Nanobody variants against an EscG/YscG/SsaH family co-chaperone

The target was an EscG/YscG/SsaH family type III secretion system needle protein co-chaperone from Gammaproteobacteria.

Target sequence: MNLLDFSMRQLIIESGLAAVNNGLYIQAEAIRHVLPYLTENESACNIIDATILIGMNNLYLAEEKLQSDKSPEAELLKQFIEYITISNN

Starting nanobody, numbered sequentially rather than by an antibody scheme: EVQLVESGGGLVQAGGSLRLSCAASGFTGVFLYTGWYRQAPGKQRVVVASILFVGLTFYPDSVKGRFTISRDNAKNTVYLQMNSLKPEDTAVYYCAKSVFEDDEIKTHWGQGTQVTVSS

Co-folded model of the target and the binder:
Amino acid sequence: MNLLDFSMRQLIIESGLAAVNNGLYIQAEAIRHVLPYLTENESACNIIDATILIGMNNLYLAEEKLQSDKSPEAELLKQFIEYITISNN
Amino acid sequence: EVQLVESGGGLVQAGGSLRLSCAASGFTGVFLYTGWYRQAPGKQRVVVASILFVGLTFYPDSVKGRFTISRDNAKNTVYLQMNSLKPEDTAVYYCAKSVFEDDEIKTHWGQGTQVTVSS
């Protein structure tokens, strides 16, 4: 059972996103590893994880996290990954 | 109550500029990204700009170099600066925010603002 209330889980997730924005990639990576314990929704977990990974420029792993998700939210992130990938080549 | 309120639309001559605003209130979830979408008459709604919480931006080729998305986190407001407007930019423009709340990713939409570009 998850002992953290929802507001604490939200704060931890927000901290991962903020760490990316501040270039704190070691801290962002640590938060990525706890995401499965912060939500039981695998699709939401993967979308949050992919958002962090895109911010850290780990586009290959971000795409793997989204590969089977056909939601509009996941599809937007896939377009984002494709756009960045083409620009880097 | 979750609200997104677009403003700044109107009638403008081709080659002109408009700045759209999207003010958000009532959100309690983890914000992930926001975007601007447009829907022209008889067409499907399409993204024209997006910005991730992590600061990265995306533009399709049709507006790249002409449109700029920006945000003011202190005001919970996102902007779309539209320059060099063309008649084909005529559409209803919507802002949308995607958030993690209630253990799922949800996208909330504004009511839209009309942009009309005369030739």
């Amino acid at each position: 059972m998850n002992l953290l209330d929802f507001s604490m889980r939200q704060l931890i997730i927000e901290s991962g996103l903020a760490a990316v924005n501040n270039g704190l990639y070691i801290q962002a990576e640590a938060i990525r590893h706890v995401l499965p314990y912060l939500t039981e929704n695998e699709s939401a977990c993967n979308i949050i994880d992919a958002t962090i990974l895109i911010g850290m420029n780990n586009l290959y792993l971000a795409e793997e996290k989204l590969q089977s998700d056909k939601s509009p939210e996941a599809e937007l992130l896939k377009q984002f990954i494709e756009y960045i990938t083409i620009s880097n080549n | 109550e979750v609200q997104l309120v677009e403003s700044g639309g109107g009638l403008v001559q081709a080659g002109g500029s408009l700045r759209l605003s999207c003010a958000a209130s009532g959100f309690t979830g983890v914000f992930l990204y926001t975007g601007w979408y447009r829907q022209a008459p008889g067409k499907q709604r399409v993204v024209v700009a997006s910005i991730l919480f992590v600061g990265l931006t995306f533009y399709p080729d049709s507006v790249k170099g002409r449109f700029t998305i920006s945000r003011d986190n202190a005001k919970n407001t996102v902007y779309l600066q539209m320059n060099s407007l063309k008649p084909e930019d005529t559409a209803v423009y919507y802002c949308a925010k995607s958030v993690f709340e209630d253990d799922e990713i949800k996208t909330h939409w504004g009511q839209g603002t009309q942009v009309t570009v005369s030739s």

Every structure and every verdict on binding below came from prediction, not measurement.

Design 1. S98H and I105Y changed the binder's CDR3, where S98 had grazed target E73 and I105 had rested against target A44, I47 and E73. The substitutions reduced predicted affinity. H98 only brushed target L76, Y105 lost A44, and binder Y33 no longer packed against E73. The larger rings may have fitted poorly, though neither was tested alone. The starting design was kept.

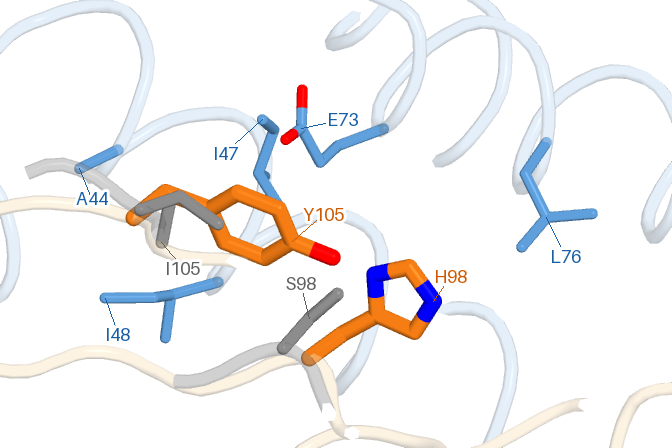
I105Y and S98H near target A44, I47, I48, E73 and L76, with old side chains gray, new ones orange and target residues blue. These views use one predicted model apiece and draw its polar contacts as dashes; the text follows the consensus of the predictions, so the two can differ.

Design 2. G29E put an acid in CDR1 in place of a glycine that had skimmed target Q10 and E14. Predicted binding held. E29 found no lasting partner, which probably explained why its charge mattered little. The mutation was not retained.

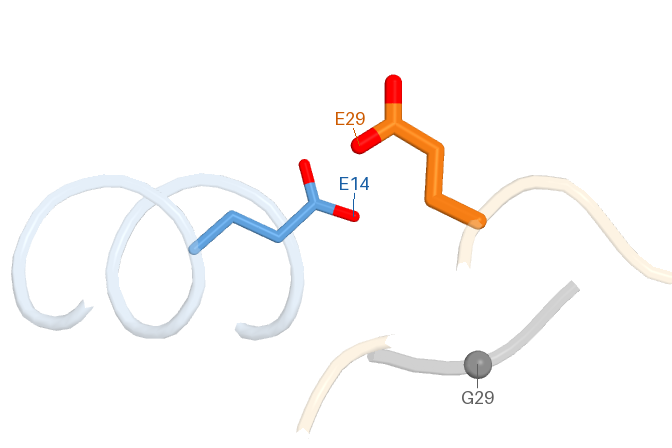
G29E near target E14, with the old binder overlaid on the new pose.

Design 3. D102G removed a CDR3 side chain that had been in faint contact with target F6. Computed affinity roughly matched that of the best design so far. G102 touched F6 just as lightly, suggesting that the aspartate added little in this background. D102 stayed.

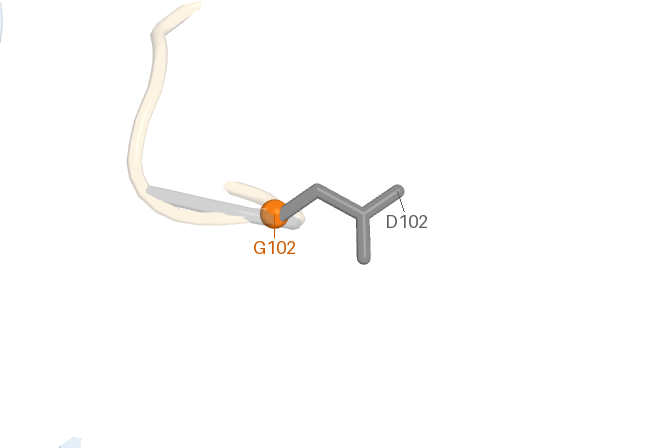
D102G, with no target residue near enough to be drawn.

Design 4. V30T and L32I altered CDR1, where V30 had lain against target Q10, I13 and E14, and L32 against target I48. The pair was predicted to make the binder neither tighter nor looser. T30 hydrogen-bonded to Q10 and E14 but left I13, I32 shifted to target T51, and binder I105 picked up I48. Polar bonds may have offset lost nonpolar contact. Neither mutation was kept.

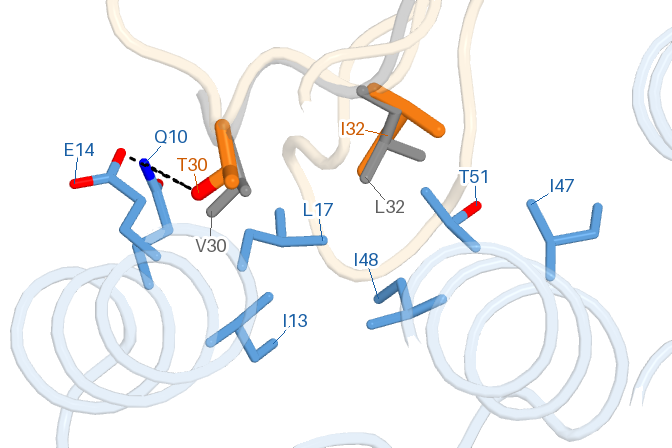
V30T and L32I among target Q10, I13, E14, L17, I47, I48 and T51.

Design 5. V30D replaced the same valine beside target Q10, I13 and E14, and T57L replaced a CDR2 residue that had grazed target F80. The substitutions were neutral for predicted affinity. D30 lay against E14 with a backbone hydrogen bond, and L57 brushed target Y83. The backbone hydrogen bond to Q10 passed from binder T28 to binder F100, so gains and losses seemed to balance. Both mutations were set aside.

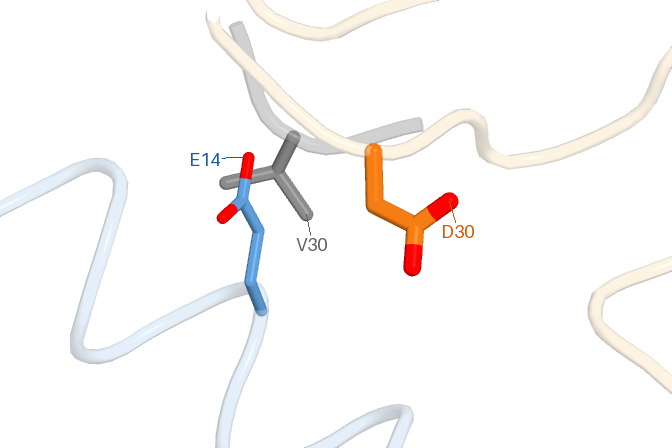
V30D near target E14, with the old binder overlaid on the new pose.

Design 6. F58Y and F100Y each added a hydroxyl to a ring. F58 in CDR2 had met target F80 and Y83, and F100 in CDR3 had sat among target F6, I13, T39, A44 and I48. Predicted binding improved greatly. Y58 kept its partners and added target L76 and Q79, while Y100 kept its own and hydrogen-bonded to T39. Tyrosine probably preserved the aromatic packing while suiting the polar edges of these patches, but the credit could not be divided. This became the best design so far.

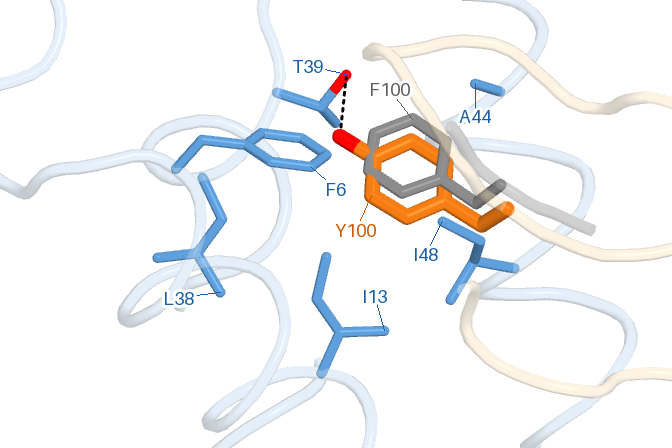
F100Y among target F6, I13, L38, T39, A44 and I48.

Design 7. G29M and Y33F were made in CDR1. G29 had skimmed target Q10 and E14, and Y33 had contacted target E73, L76 and L77 while hydrogen-bonding to the E73 backbone. Computed affinity decreased relative to the best design so far. F33 kept the packing without the hydrogen bond. M29 reached Q10, which lost its contacts with binder T28 and V30. Either the missing hydroxyl or the disturbance around Q10 could have been responsible, and both mutations were dropped.

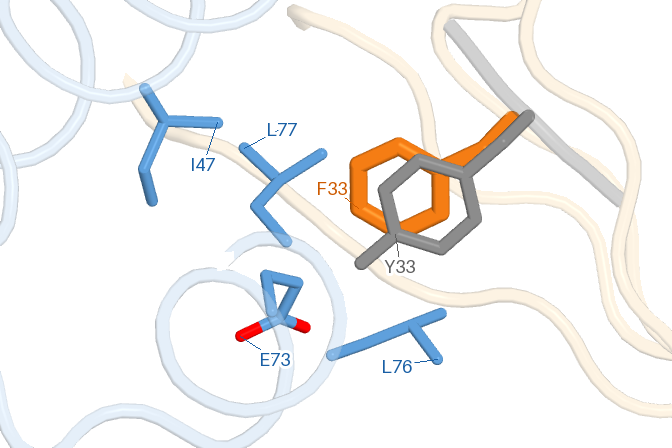
Y33F beside target I47, E73, L76 and L77.

Design 8. Y58R and Y59T changed CDR2, where Y58 had covered target L76, Q79, F80 and Y83, and Y59 had just reached Y83. The pair was expected to make a looser binder. R58 hydrogen-bonded to Q79 but gave up L76, while T59 remained peripheral. A flexible, charged chain was probably a poor substitute for a ring on this largely hydrophobic surface, although its effect was not isolated. Both tyrosines stayed.

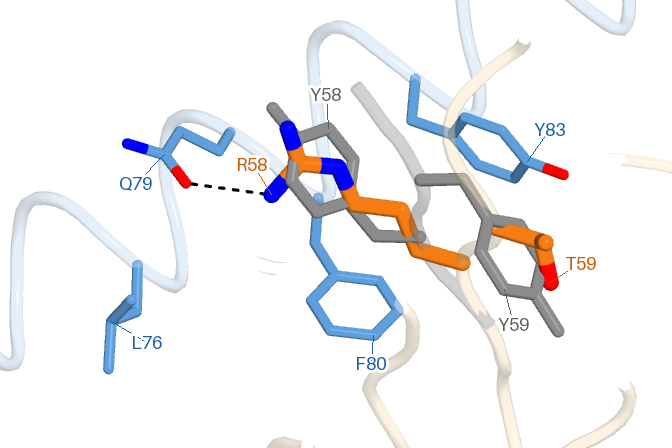
Y58R and Y59T beside target L76, Q79, F80 and Y83.

Design 9. F53Y modified a CDR2 ring that, in the best design so far, nestled among target L17, V20, N21, T51 and G55. The substitution reduced predicted affinity. Y53 kept L17 and N21 and made a backbone hydrogen bond to N21, but lost V20, T51 and G55. The site apparently lacked room or a suitable partner for the hydroxyl. F53 was retained.

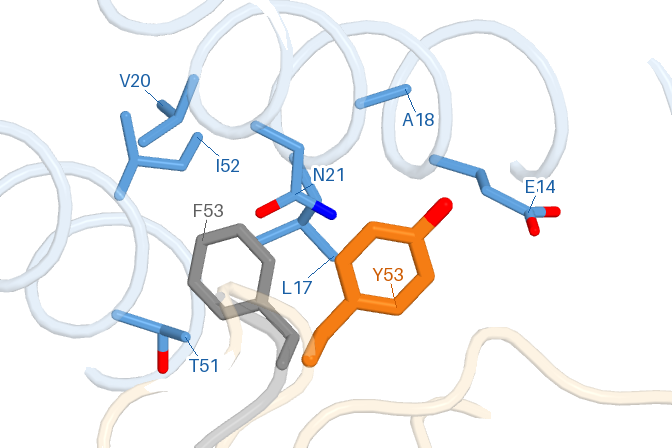
F53Y among target E14, L17, A18, V20, N21, T51 and I52.

Design 10. D102G was repeated, now alongside binder Y58 and Y100, with D102 still only grazing target F6. Predicted binding worsened. G102 made the same faint contact, so the contacts did not explain the result. The mutation was discarded.

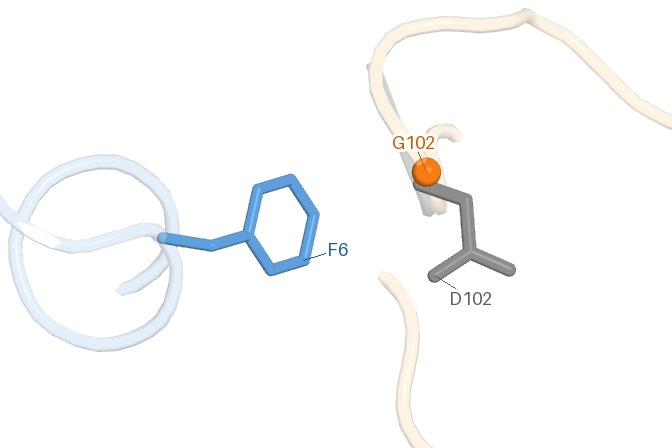
D102G near target F6.

Design 11. Y33D removed the CDR1 ring that had engaged target E73, L76 and L77, and L52I reshaped a CDR2 residue lying against target I54 and F80. Computed affinity fell far below that of the best design so far. D33 kept only L76, with no hydrogen bond to E73, and I52 exchanged I54 for L77. A short acid near leucines and a glutamate was a plausible cause, though I52 may have contributed. Neither was kept.

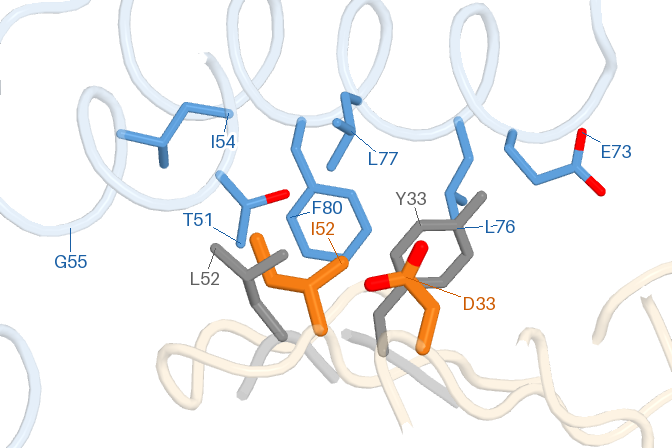
L52I and Y33D among target T51, I54, G55, E73, L76, L77 and F80.

Design 12. Y33K put a positive charge in place of the tyrosine facing target E73, L76 and L77, again with L52I at the residue facing target I54 and F80. The pair was predicted to make a much looser binder. K33 reached only L76 and formed no salt bridge to E73, while I52 held only F80. The similar result with opposite charges pointed to the lost tyrosine, the shared isoleucine, or both. The mutations were dropped.

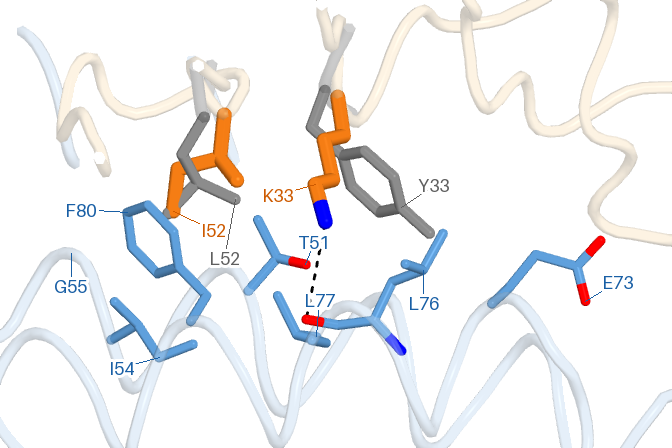
Y33K and L52I among target T51, I54, G55, E73, L76, L77 and F80.

Design 13. F53W enlarged the CDR2 ring seated among target L17, V20, N21, T51 and G55. The substitution sharply reduced predicted affinity. W53 packed only against L17 and made a backbone hydrogen bond to N21. Taken with F53Y, this suggested a snug site where the penalty grew with size. F53 stayed.

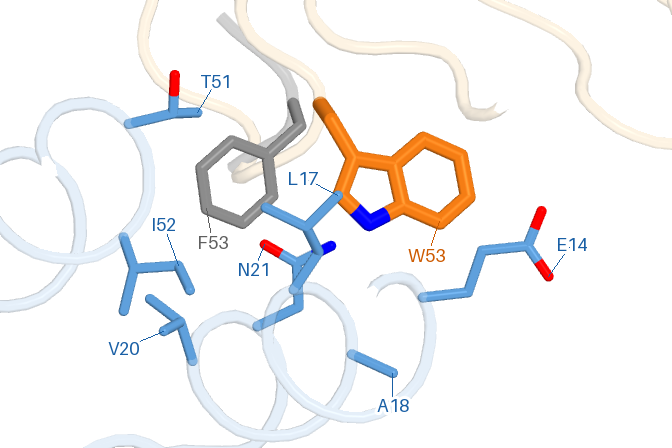
F53W among target E14, L17, A18, V20, N21, T51 and I52.

Design 14. V54N placed an amide in CDR2 where valine had leaned on target G55. Predicted binding improved. N54 only brushed target N21 and G55, and binder L32 lost target T51, so the contacts did not account for the gain. Asparagine may have better suited the loop's shape or its exposure to water. This became the best design so far.

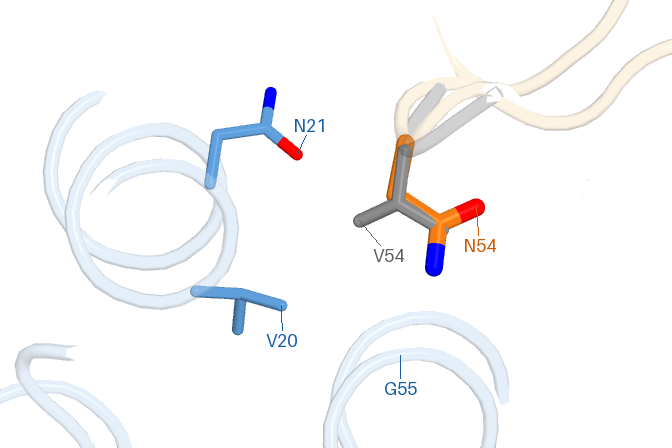
V54N near target V20, N21 and G55.

Design 15. L52V shortened the CDR2 residue that had met target I54 and F80, and E104S replaced a CDR3 residue in light contact with target N41 and A44. Computed affinity decreased greatly relative to the best design so far. V52 had no stable contact, and binder Y58 lost target L76, whereas S104 kept the same light contacts. Valine's short reach was therefore the likelier cause. Neither mutation was carried forward.

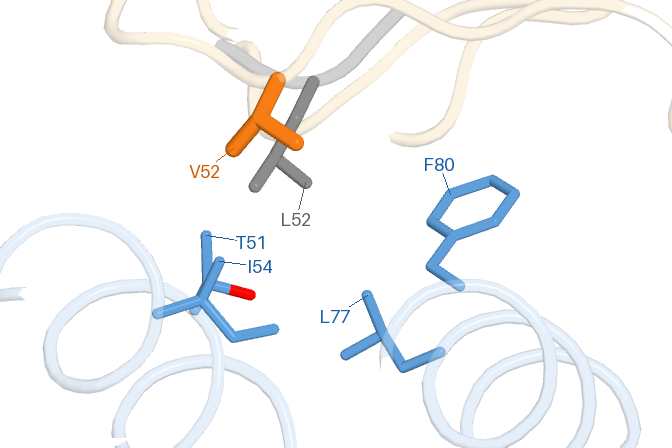
L52V near target T51, I54, L77 and F80.

Design 16. S50K lengthened a small CDR2 residue tucked against target L76 and F80. It was expected to loosen binding. K50 kept only L76, which lost its contacts with binder Y33 and Y58, and binder D103 came close to the like charge of target E40. Lysine probably crowded the neighboring rings off the target helix. S50 was retained.

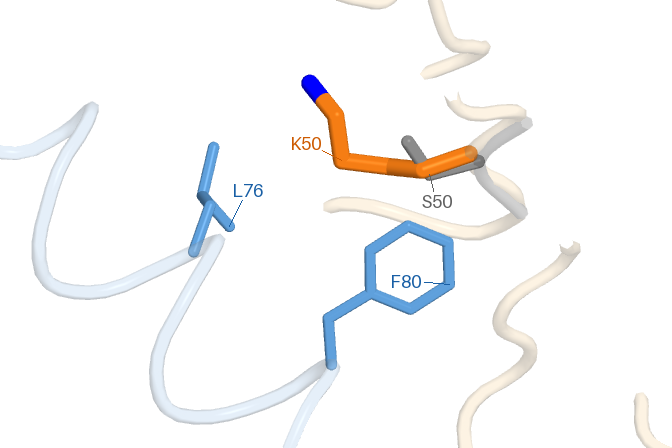
S50K beside target L76 and F80.

Design 17. L52N put a polar side chain at the CDR2 position facing target I54 and F80, and Y100F took the hydroxyl from the CDR3 ring among target F6, I13, A44 and I48. The substitutions were neutral for predicted affinity. N52 still reached F80, perhaps because asparagine resembles leucine in shape. F100 kept the ring's partners and added target T39. The hydrogen bond from Y100 to T39 was already absent in the best design so far, so the hydroxyl looked dispensable, although opposing effects could have cancelled. The pair was not adopted.

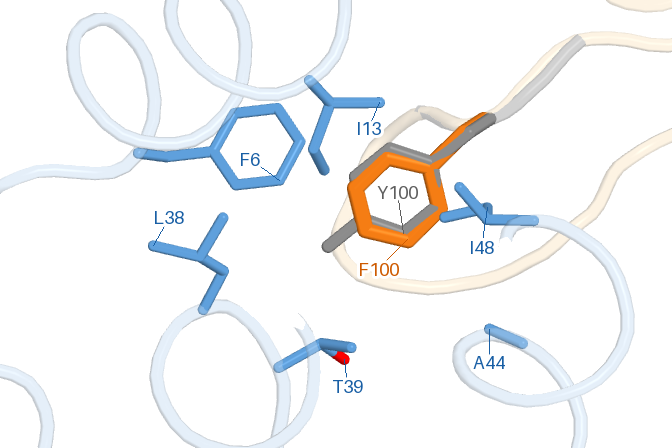
Y100F among target F6, I13, L38, T39, A44 and I48.

Design 18. D102G was tried with binder N54 present, where D102 again just reached target F6. Predicted binding held. G102 brushed F6 and target Q10, and binder Y100 gained Q10 without evident benefit. The position seemed peripheral, and D102 stayed.

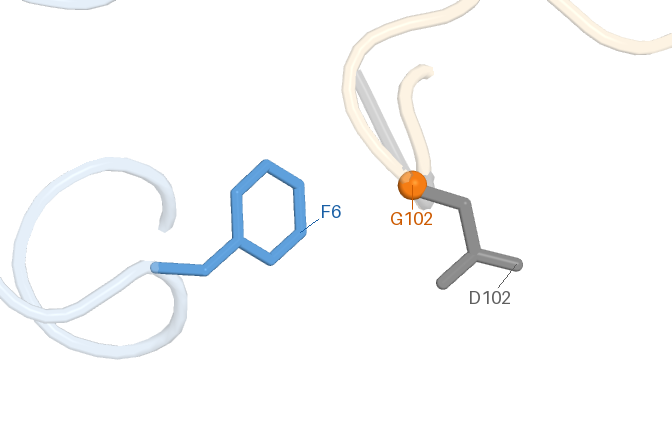
D102G near target F6.

The best overall was design 14, which carried F58Y, F100Y and V54N. It had a confidently modelled interface and was predicted to bind far better than the start.

Final sequence: EVQLVESGGGLVQAGGSLRLSCAASGFTGVFLYTGWYRQAPGKQRVVVASILFNGLTYYPDSVKGRFTISRDNAKNTVYLQMNSLKPEDTAVYYCAKSVYEDDEIKTHWGQGTQVTVSS

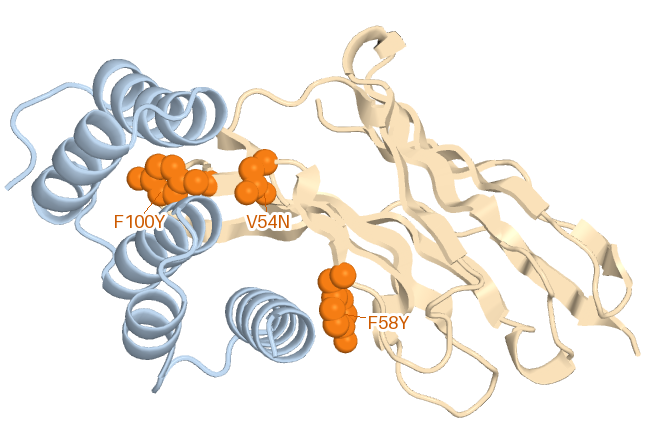
The final complex, with the target pale blue, the binder pale orange and the side chains that differ from the start as orange spheres.

The predictions favored well-fitted aromatic rings against this target's helices. Binder position 53 did best as phenylalanine, among target L17, V20, N21, T51 and G55. Tyrosine was favored at binder 33, to cover target L76 and L77 and bond to the E73 backbone, and at binder 58, to span target L76, Q79, F80 and Y83. Binder 100 appeared to accept tyrosine or phenylalanine against target F6, I13, A44 and I48. The evidence for positions 33, 58 and 100 came only from paired mutations.

Around these rings, the predictions favored a small residue at binder 50, a leucine-shaped one at 52 that reached target F80, and asparagine over valine at 54. Binder V30 and I105 added packing, while T28, D103 and T107 supplied hydrogen bonds. The clearest things to avoid in the binder were a larger ring at 53 and lysine at 50. Paired mutations also argued against charges at 33 or 58, beta-branched residues at 52, and added bulk at 98 and 105.